# Side-chain swaps in a nanobody against a BsuBI/PstI endonuclease domain protein

The starting design is a nanobody that lays its CDR3 along a strand of the target, a bacterial BsuBI/PstI restriction endonuclease domain-containing protein, while CDR2 rests against nearby loops. All structures and outcomes here are computed predictions, plausible but untested by experiment.

Target sequence: MLLVPVSTESGLNIQLSPGKHSELIKQIIENFCPRFVPDGQVVYVGDTGSKWGYFDKAMMEDLNLHVDSHGKIPDVVVFDQTRRWLFLIEAVTSHGPVDSKRRIELEKIFKKSKVGLVYVTAFQTRAEMTRYLPEISWETEVWVAEAPSHLIHFDGARFLGPYEF

Starting nanobody: EVQLLESGGGEVQPGGSLRLSCAASGFTVSSYRMSWYRQAPGKQREWVSTIWINGKINYAESVKGRFTISRDNAKNTLYLQMSSLRAEDTAVYYCAKYDEQGSGPIKEVKRYWGQGTLVTVKP

The predicted pose of the binder on its target:
Amino acid sequence: MLLVPVSTESGLNIQLSPGKHSELIKQIIENFCPRFVPDGQVVYVGDTGSKWGYFDKAMMEDLNLHVDSHGKIPDVVVFDQTRRWLFLIEAVTSHGPVDSKRRIELEKIFKKSKVGLVYVTAFQTRAEMTRYLPEISWETEVWVAEAPSHLIHFDGARFLGPYEF
Amino acid sequence: EVQLLESGGGEVQPGGSLRLSCAASGFTVSSYRMSWYRQAPGKQREWVSTIWINGKINYAESVKGRFTISRDNAKNTLYLQMSSLRAEDTAVYYCAKYDEQGSGPIKEVKRYWGQGTLVTVKP
Repeated sequence: MLLVPVSTESGLNIQLSPGKHSELIKQIIENFCPRFVPDGQVVYVGDTGSKWGYFDKAMMEDLNLHVDSHGKIPDVVVFDQTRRWLFLIEAVTSHGPVDSKRRIELEKIFKKSKVGLVYVTAFQTRAEMTRYLPEISWETEVWVAEAPSHLIHFDGARFLGPYEF
Repeated sequence: EVQLLESGGGEVQPGGSLRLSCAASGFTVSSYRMSWYRQAPGKQREWVSTIWINGKINYAESVKGRFTISRDNAKNTLYLQMSSLRAEDTAVYYCAKYDEQGSGPIKEVKRYWGQGTLVTVKP
């Protein structure tokens, strides 16, 4: 079985365990991040075959974050230096999305950083997303890898407006 | 043995310029992520700028447009060109090298510090 190679925009090369979960993480890093977090720096990448695939402890310390349990860190953490936003991204293949309980948990873990928190649930396909639709928390983002240039905002009027085609 | 030696600090007038150097030994500067940090009296050490292996560069918002990070492979040296200096730039400046594992799973990023060089911007 071949490892899943992942390349970041900054030139890091990460090897993840085989499987659909790692393939979705690859899509997040290689397709979501360049489109929505172009100044992003990958801080953490989870891996099903090990405790993690990548962990930038130095960046976590710079953000005043001291996380003792890796099981509570989302599948992908990316920091946008320009907007000072921390992207907390769950890759849904066999476990749930960012639901209300998870959003509160993540806020408690990461609020000491004093940066903006962006909550993202990533799915491979729209069909997979619909299986979890009732669980997705308001005030979160949803990304579907099969439509990589689009983002679904689980929020209200601030995103309402005419689209330009 | 990994060694980082900063130099080029000193006193400067507001609006002035300085170039800091970080001479590296025991590794090749261009093969690793390198950063500058600074620590003002009574404050926590803060990130200033990073240059990545592939040459991508990031700056803290407070220094963007005024500071330029660079490296010189022939001299194995990291630089920080500082211009339009302000009183709030007064700090000890540190060079940092990151140890990122090569092939196989990357488990953790470790950071090594230099000794620091003092920059004082006169009030």

Numbering is sequential along each chain and follows no antibody scheme. In CDR3, V109 pairs its backbone with target F55, E108 forms a salt bridge to target K57, and R111 bridges to E61 and D62 on a target helix. R33 in CDR1 pairs with target D56. In CDR2, W52 lies against target S10, L12 and Q41, N54 hydrogen-bonds to the target backbone at E9 and S10, and K56 reaches target E9 and P38. Framework residues Y37 and W47 meet target D62 and Q81, respectively. This design is the first reference, meaning the best so far, from which each variant is made and against which it is judged.

Variant 1. K56N with P105A is predicted to impair binding severely. Binder K56 has a salt bridge to target E9 and a hydrogen bond to the backbone of target P38, whereas binder P105 only grazes target Q15. The variant cannot be placed reliably. Losing the lysine's charge and reach is a plausible cause, though the swaps are not separated.

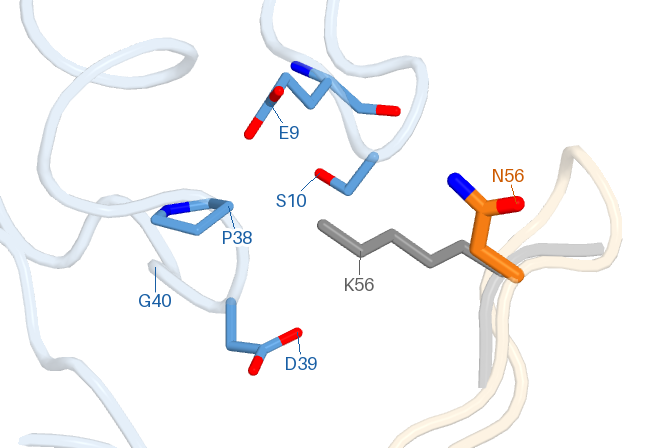
K56N, with the variant laid onto the earlier pose near target E9 and P38, showing the old side chain in gray, the new one in orange and target residues in blue. Each close-up shows one of several predicted models, with close polar atoms joined by dashes; the description keeps to bonds found in a majority of the models.

Variant 2. N54G and Y98W bring a large predicted loss. In the reference, N54 holds the target loop from E9 to G11, and Y98 just brushes target A58. No dependable pose emerges after the swaps. Glycine removes a hydrogen-bonding amide and tryptophan adds bulk, and either could be responsible.

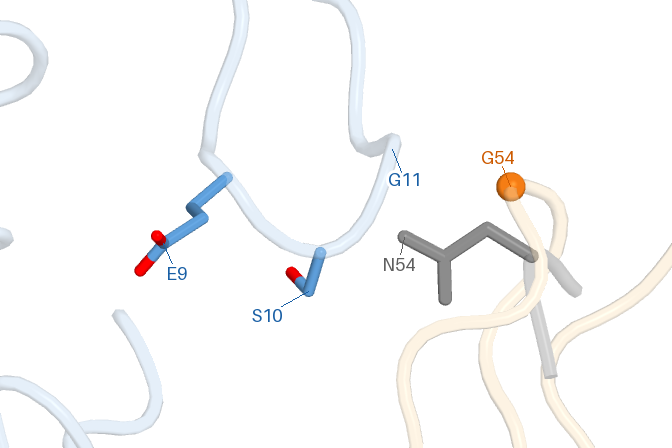
N54G beside target E9, S10 and G11.

Variant 3. Y98F with E100R is predicted to impair binding. Binder F98 settles against target A58, but R100 gives up the glutamate's light touch on target L12 and Y54. Binder E108 also trades its salt bridge to target K57 for contact with target W52. These mixed changes do not single out a cause.

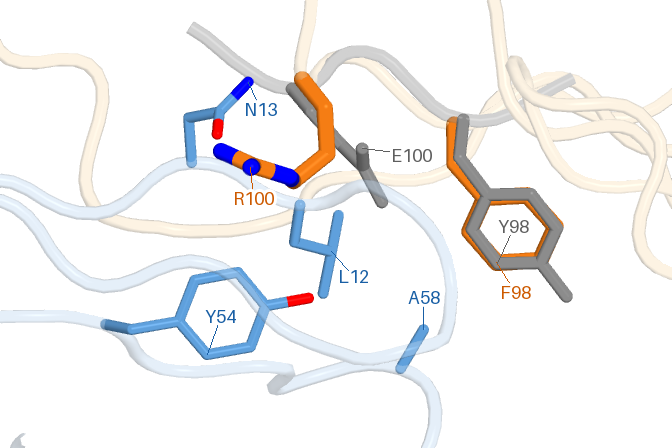
E100R and Y98F with target L12, N13, Y54 and A58.

Variant 4. For K56H with R111D, the prediction is a large loss. The old side chains form salt bridges, K56 to target E9 and R111 to target E61 and D62, and the variant has no clear docking position. Histidine is shorter than lysine and mostly neutral, while aspartate would face an acidic helix, so poorer charge matching at either site is a reasonable inference.

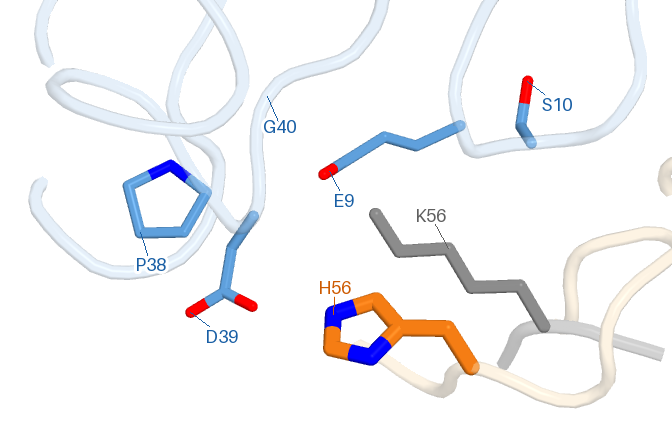
K56H near target E9, P38 and D39.

Variant 5. K56L and K107T together are predicted to impair binding greatly. Leucine cannot reproduce the polar bonds from binder K56 to target E9 and P38. Binder K107 bonds to target W52 through its backbone, which threonine could in principle still do, but the new pose is too uncertain to tell. Suspicion again falls on K56, without proof.

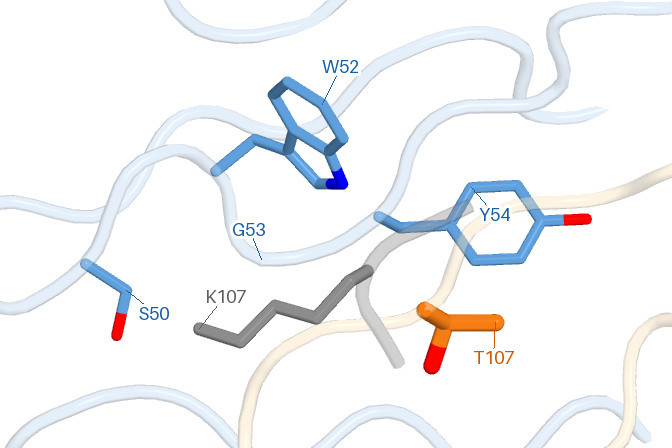
K107T with target S50, W52, G53 and Y54.

Variant 6. P105L with E108G gives a large predicted loss. Binder P105 makes only a glancing contact, while E108 lies against target K57 and pairs with its charge. Glycine might loosen the stretch of CDR3 that follows the target strand, but with no trustworthy pose the contacts cannot settle the cause.

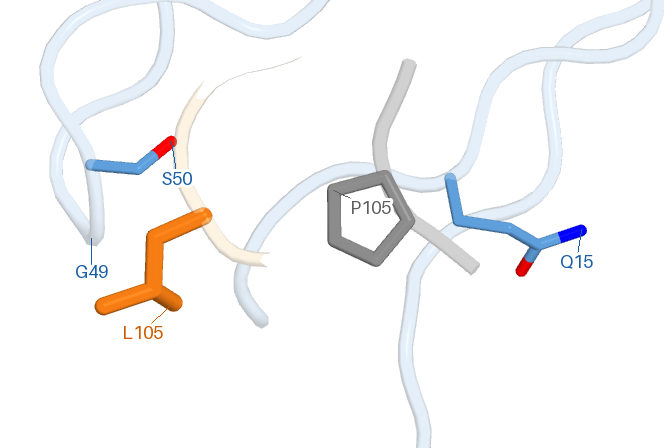
P105L, with the variant laid onto the earlier pose, near target Q15, G49 and S50.

Variant 7. Combining N54D and K107L is predicted to impair binding sharply. The model finds no settled arrangement to replace the bonds from binder N54 to target E9 and S10 and from binder K107 to target W52. Aspartate lacks asparagine's hydrogen-bond donor and would put negative charge near target E9, a plausible penalty, although the leucine may contribute.

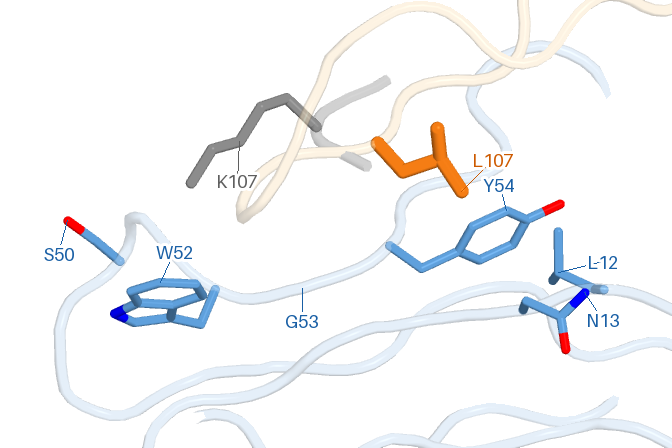
K107L among target L12, N13, W52 and Y54.

Variant 8. Q101I with P105G is predicted to improve binding. Where proline only skims target Q15, G105 makes a backbone-to-backbone hydrogen bond with target K51, perhaps because glycine frees the loop. Binder position 101 has no lasting contact before or after, though an indirect effect is possible. Binder E61 gains contact with target T82, and binder E108 lets go of target K57, so that salt bridge appears dispensable. Both swaps enter the reference.

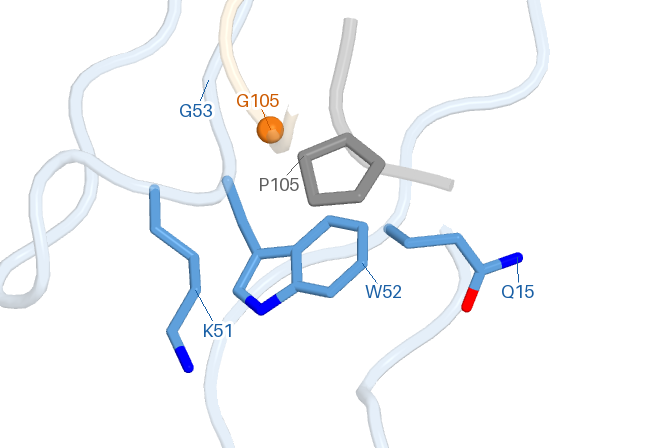
P105G with target Q15, K51, W52 and G53.

Variant 9. W52F and I53G yield a predicted gain. The smaller ring of binder F52 still covers target S10 and Q41, and binder position 53 stays out of steady contact. Binder N58 gains a hydrogen bond to the backbone of target D39, while binder E61 leaves target T82. CDR2 may be seating itself better, through either swap or both. This variant becomes the reference.

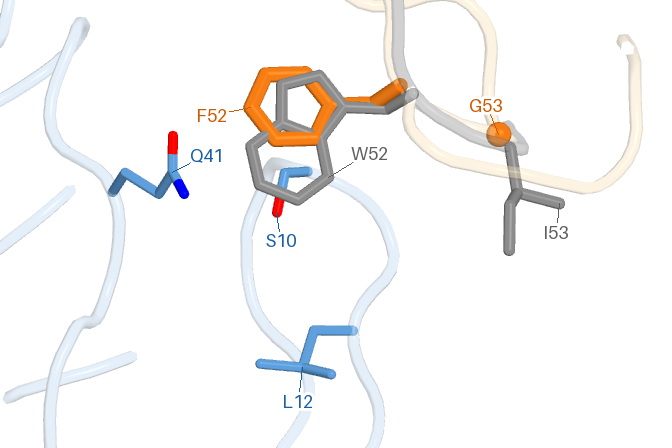
W52F and I53G near target S10, L12 and Q41.

Variant 10. I106L with E108W carries a large predicted loss. In the current reference, I106 rests on target W52 and E108 scarcely reaches target F55. A differently branched side chain or a bulky indole could disturb CDR3 here, but the variant's placement is too doubtful to show which.

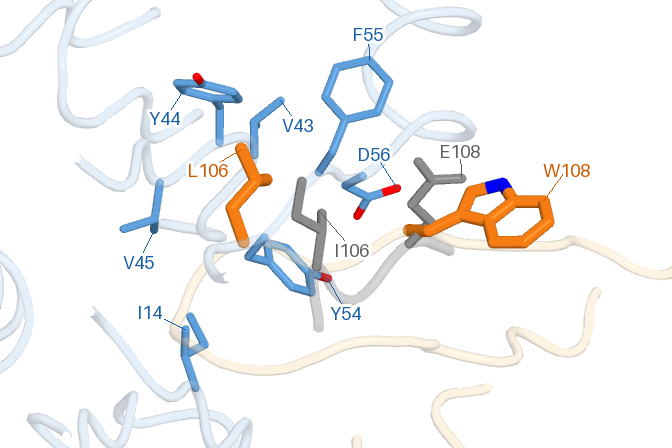
I106L and E108W, with the variant laid onto the earlier pose, near target I14, Y54, F55 and D56.

Variant 11. R33E and F52L are predicted to impair binding heavily. The first puts a like charge where binder R33 pairs with target D56, and the second removes the ring lying on target S10 and Q41. No reliable complex results. Both repulsion and poorer packing are credible explanations.

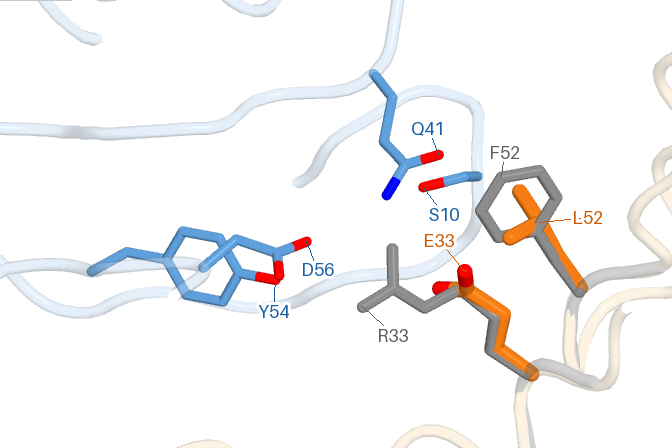
R33E and F52L, with the variant laid onto the earlier pose, beside target S10, Q41, Y54 and D56.

Variant 12. N58H with I106V comes out as a predicted loss. Binder H58 touches target D39 but lacks the asparagine's hydrogen bond to its backbone, while binder V106 keeps the contact with target W52. The missing bond is the visible difference, though the smaller valine could also cost something.

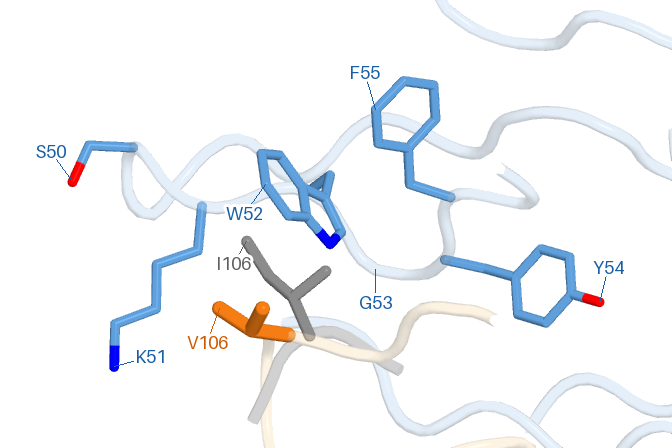
I106V beside the target stretch from S50 to F55.

Variant 13. Pairing N54D with K107G produces a large predicted loss. In the reference, K107 now lies along target Y54 and bonds to the backbones of target N13 and F55. The variant docks differently: G107 merely brushes target R35 and F36, and D54 has no steady hold on the target loop from E9 to G11. Both variants containing N54D also change K107, so the two effects remain entangled.

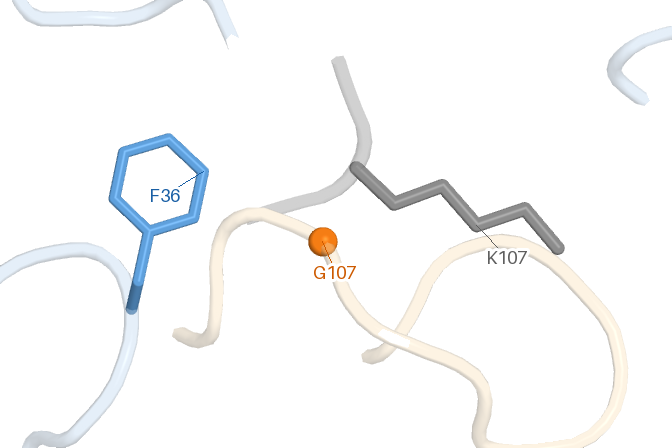
K107G, with the old binder laid onto the new pose, near target F36.

Variant 14. F52L with G105D is predicted to impair binding substantially. Binder L52 keeps target S10 but loses Q41, and D105 loses what is by now only a faint glycine contact with target W52 and G53. The hydrogen bonds from binder N58 to target D39 and from the binder Y59 backbone to target T82 also go. The ring may help seat CDR2, although the aspartate's share is unknown.

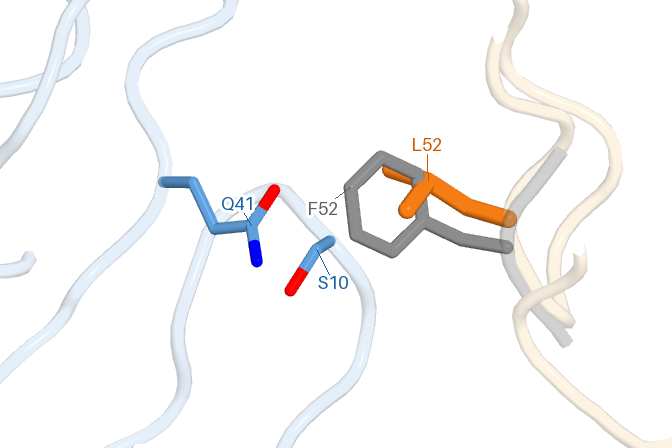
F52L with target S10 and Q41.

Variant 15. I101E and G105R leave predicted binding about the same. Binder position 101 still has no steady partner. R105 reaches much further than glycine, lying against target L3, Q15 and S17, hydrogen-bonding to target S17, S50 and the G49 backbone, and forming a salt bridge with target D47. The cost of ordering and desolvating arginine may offset all this, but the contacts alone do not explain the tie. Neither swap is kept.

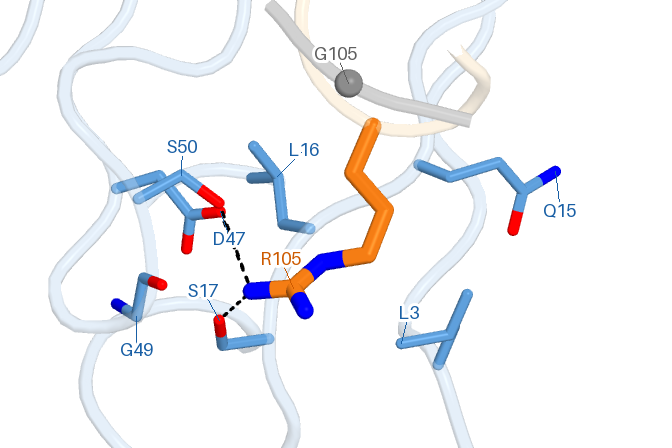
G105R among target L3, Q15, S17, D47, G49 and S50.

Variant 16. S103N with V109T is predicted to improve binding. Threonine is shaped much like valine and keeps both the contact with target Y54 and D56 and the backbone pairing with target F55. With its hydroxyl, it adds hydrogen bonds to target D56 and to the backbone of K57 and A58, where the target helix begins. Binder E100 also settles against target Y54. Binder position 103 has no stable contact either way, so threonine is the likelier contributor, though it is not tested alone. Both swaps join the reference.

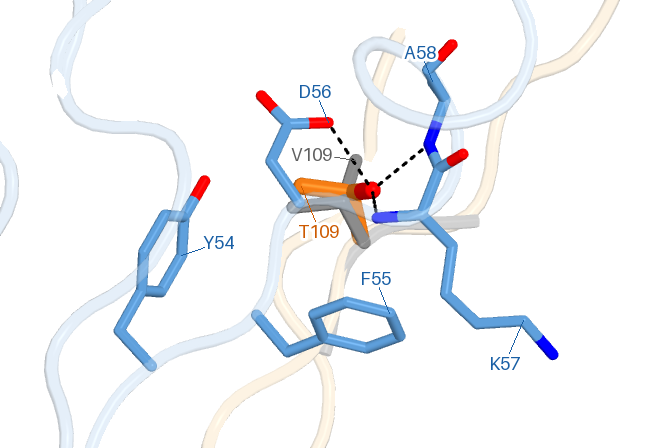
V109T against the target stretch from Y54 to A58.

Variant 17. Y98F and E108D lead to a predicted loss. Binder F98 meets target A58 as the tyrosine does, while the shorter D108 keeps target K57 but loses F55. Binder I106 loses its backbone pairing with target K51, and T109 loses both its pairing with target F55 and its contact with target Y54. CDR3 seems to loosen from the strand, but Y98F also appears in variant 3, so E108D cannot take all the blame.

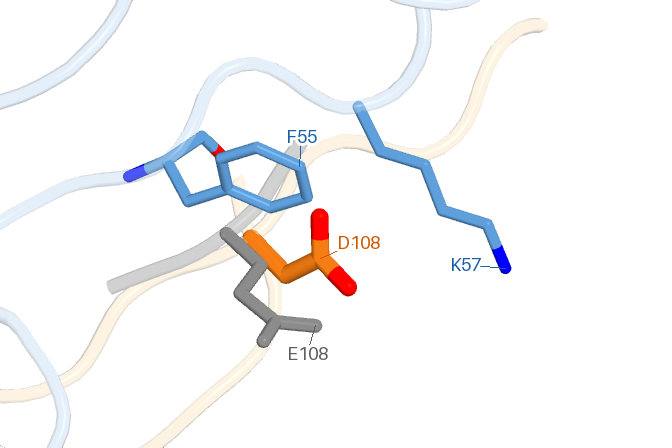
E108D with target F55 and K57.

Variant 18. F52G with T109V is predicted to impair binding severely. Glycine leaves only a trace of the ring's contact, at target S10, and valine keeps the strand pairing but gives up the hydrogen bonds to target D56, K57 and A58. Binder N58 loses its bond to target D39, and binder E100 leaves target Y54. New contacts from binder I106 to target S50 and binder K107 to target W52 apparently do not compensate. Either swap could contribute, and the reference stands.

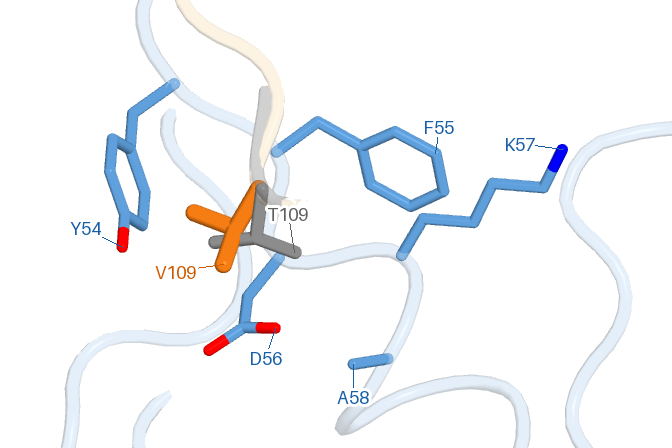
T109V beside target Y54, F55, D56, K57 and A58.

The best design overall is variant 16, which carries W52F, I53G, Q101I, S103N, P105G and V109T and shows a large predicted gain over the start.

Final nanobody: EVQLLESGGGEVQPGGSLRLSCAASGFTVSSYRMSWYRQAPGKQREWVSTIFGNGKINYAESVKGRFTISRDNAKNTLYLQMSSLRAEDTAVYYCAKYDEIGNGGIKETKRYWGQGTLVTVKP

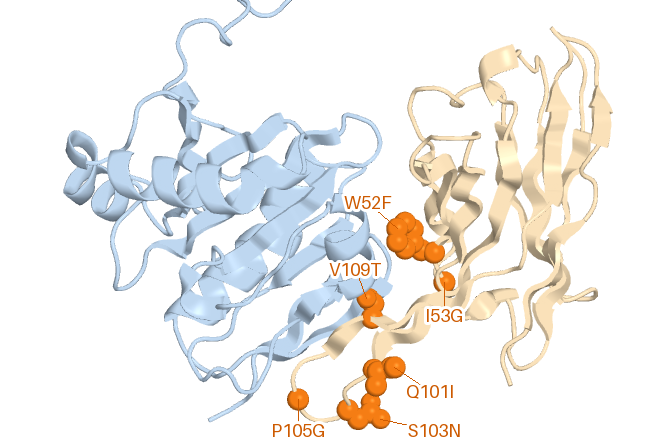
The whole final complex, with the target in pale blue, the binder in pale orange and side chains that differ from the start as orange spheres.

The predictions favor a binder whose CDR3 backbone pairs with the target between K51 and F55, here through I106, K107 and T109. Binder position 109 suits a small branched side chain with a hydroxyl that can reach the start of the target helix. Alongside it, binder E100 meets target Y54 and binder E108 lies over target F55 and K57. Positive side chains at binder 33, 56 and 111 match target D56, E9 and the E61/D62 pair, respectively. In CDR2, the favored residues are an aromatic at 52, phenylalanine in the best design, and asparagines at 54 and 58 that bond to the target backbone.

Since the swaps all come in pairs, these preferences are inferences. The predictions argue against removing or reversing those positive charges, replacing the ring at binder 52 with leucine or glycine, and disturbing binder 106 to 108, even conservatively. Binder position 105 can accommodate glycine or arginine, but extra contacts there do not necessarily bring a predicted gain.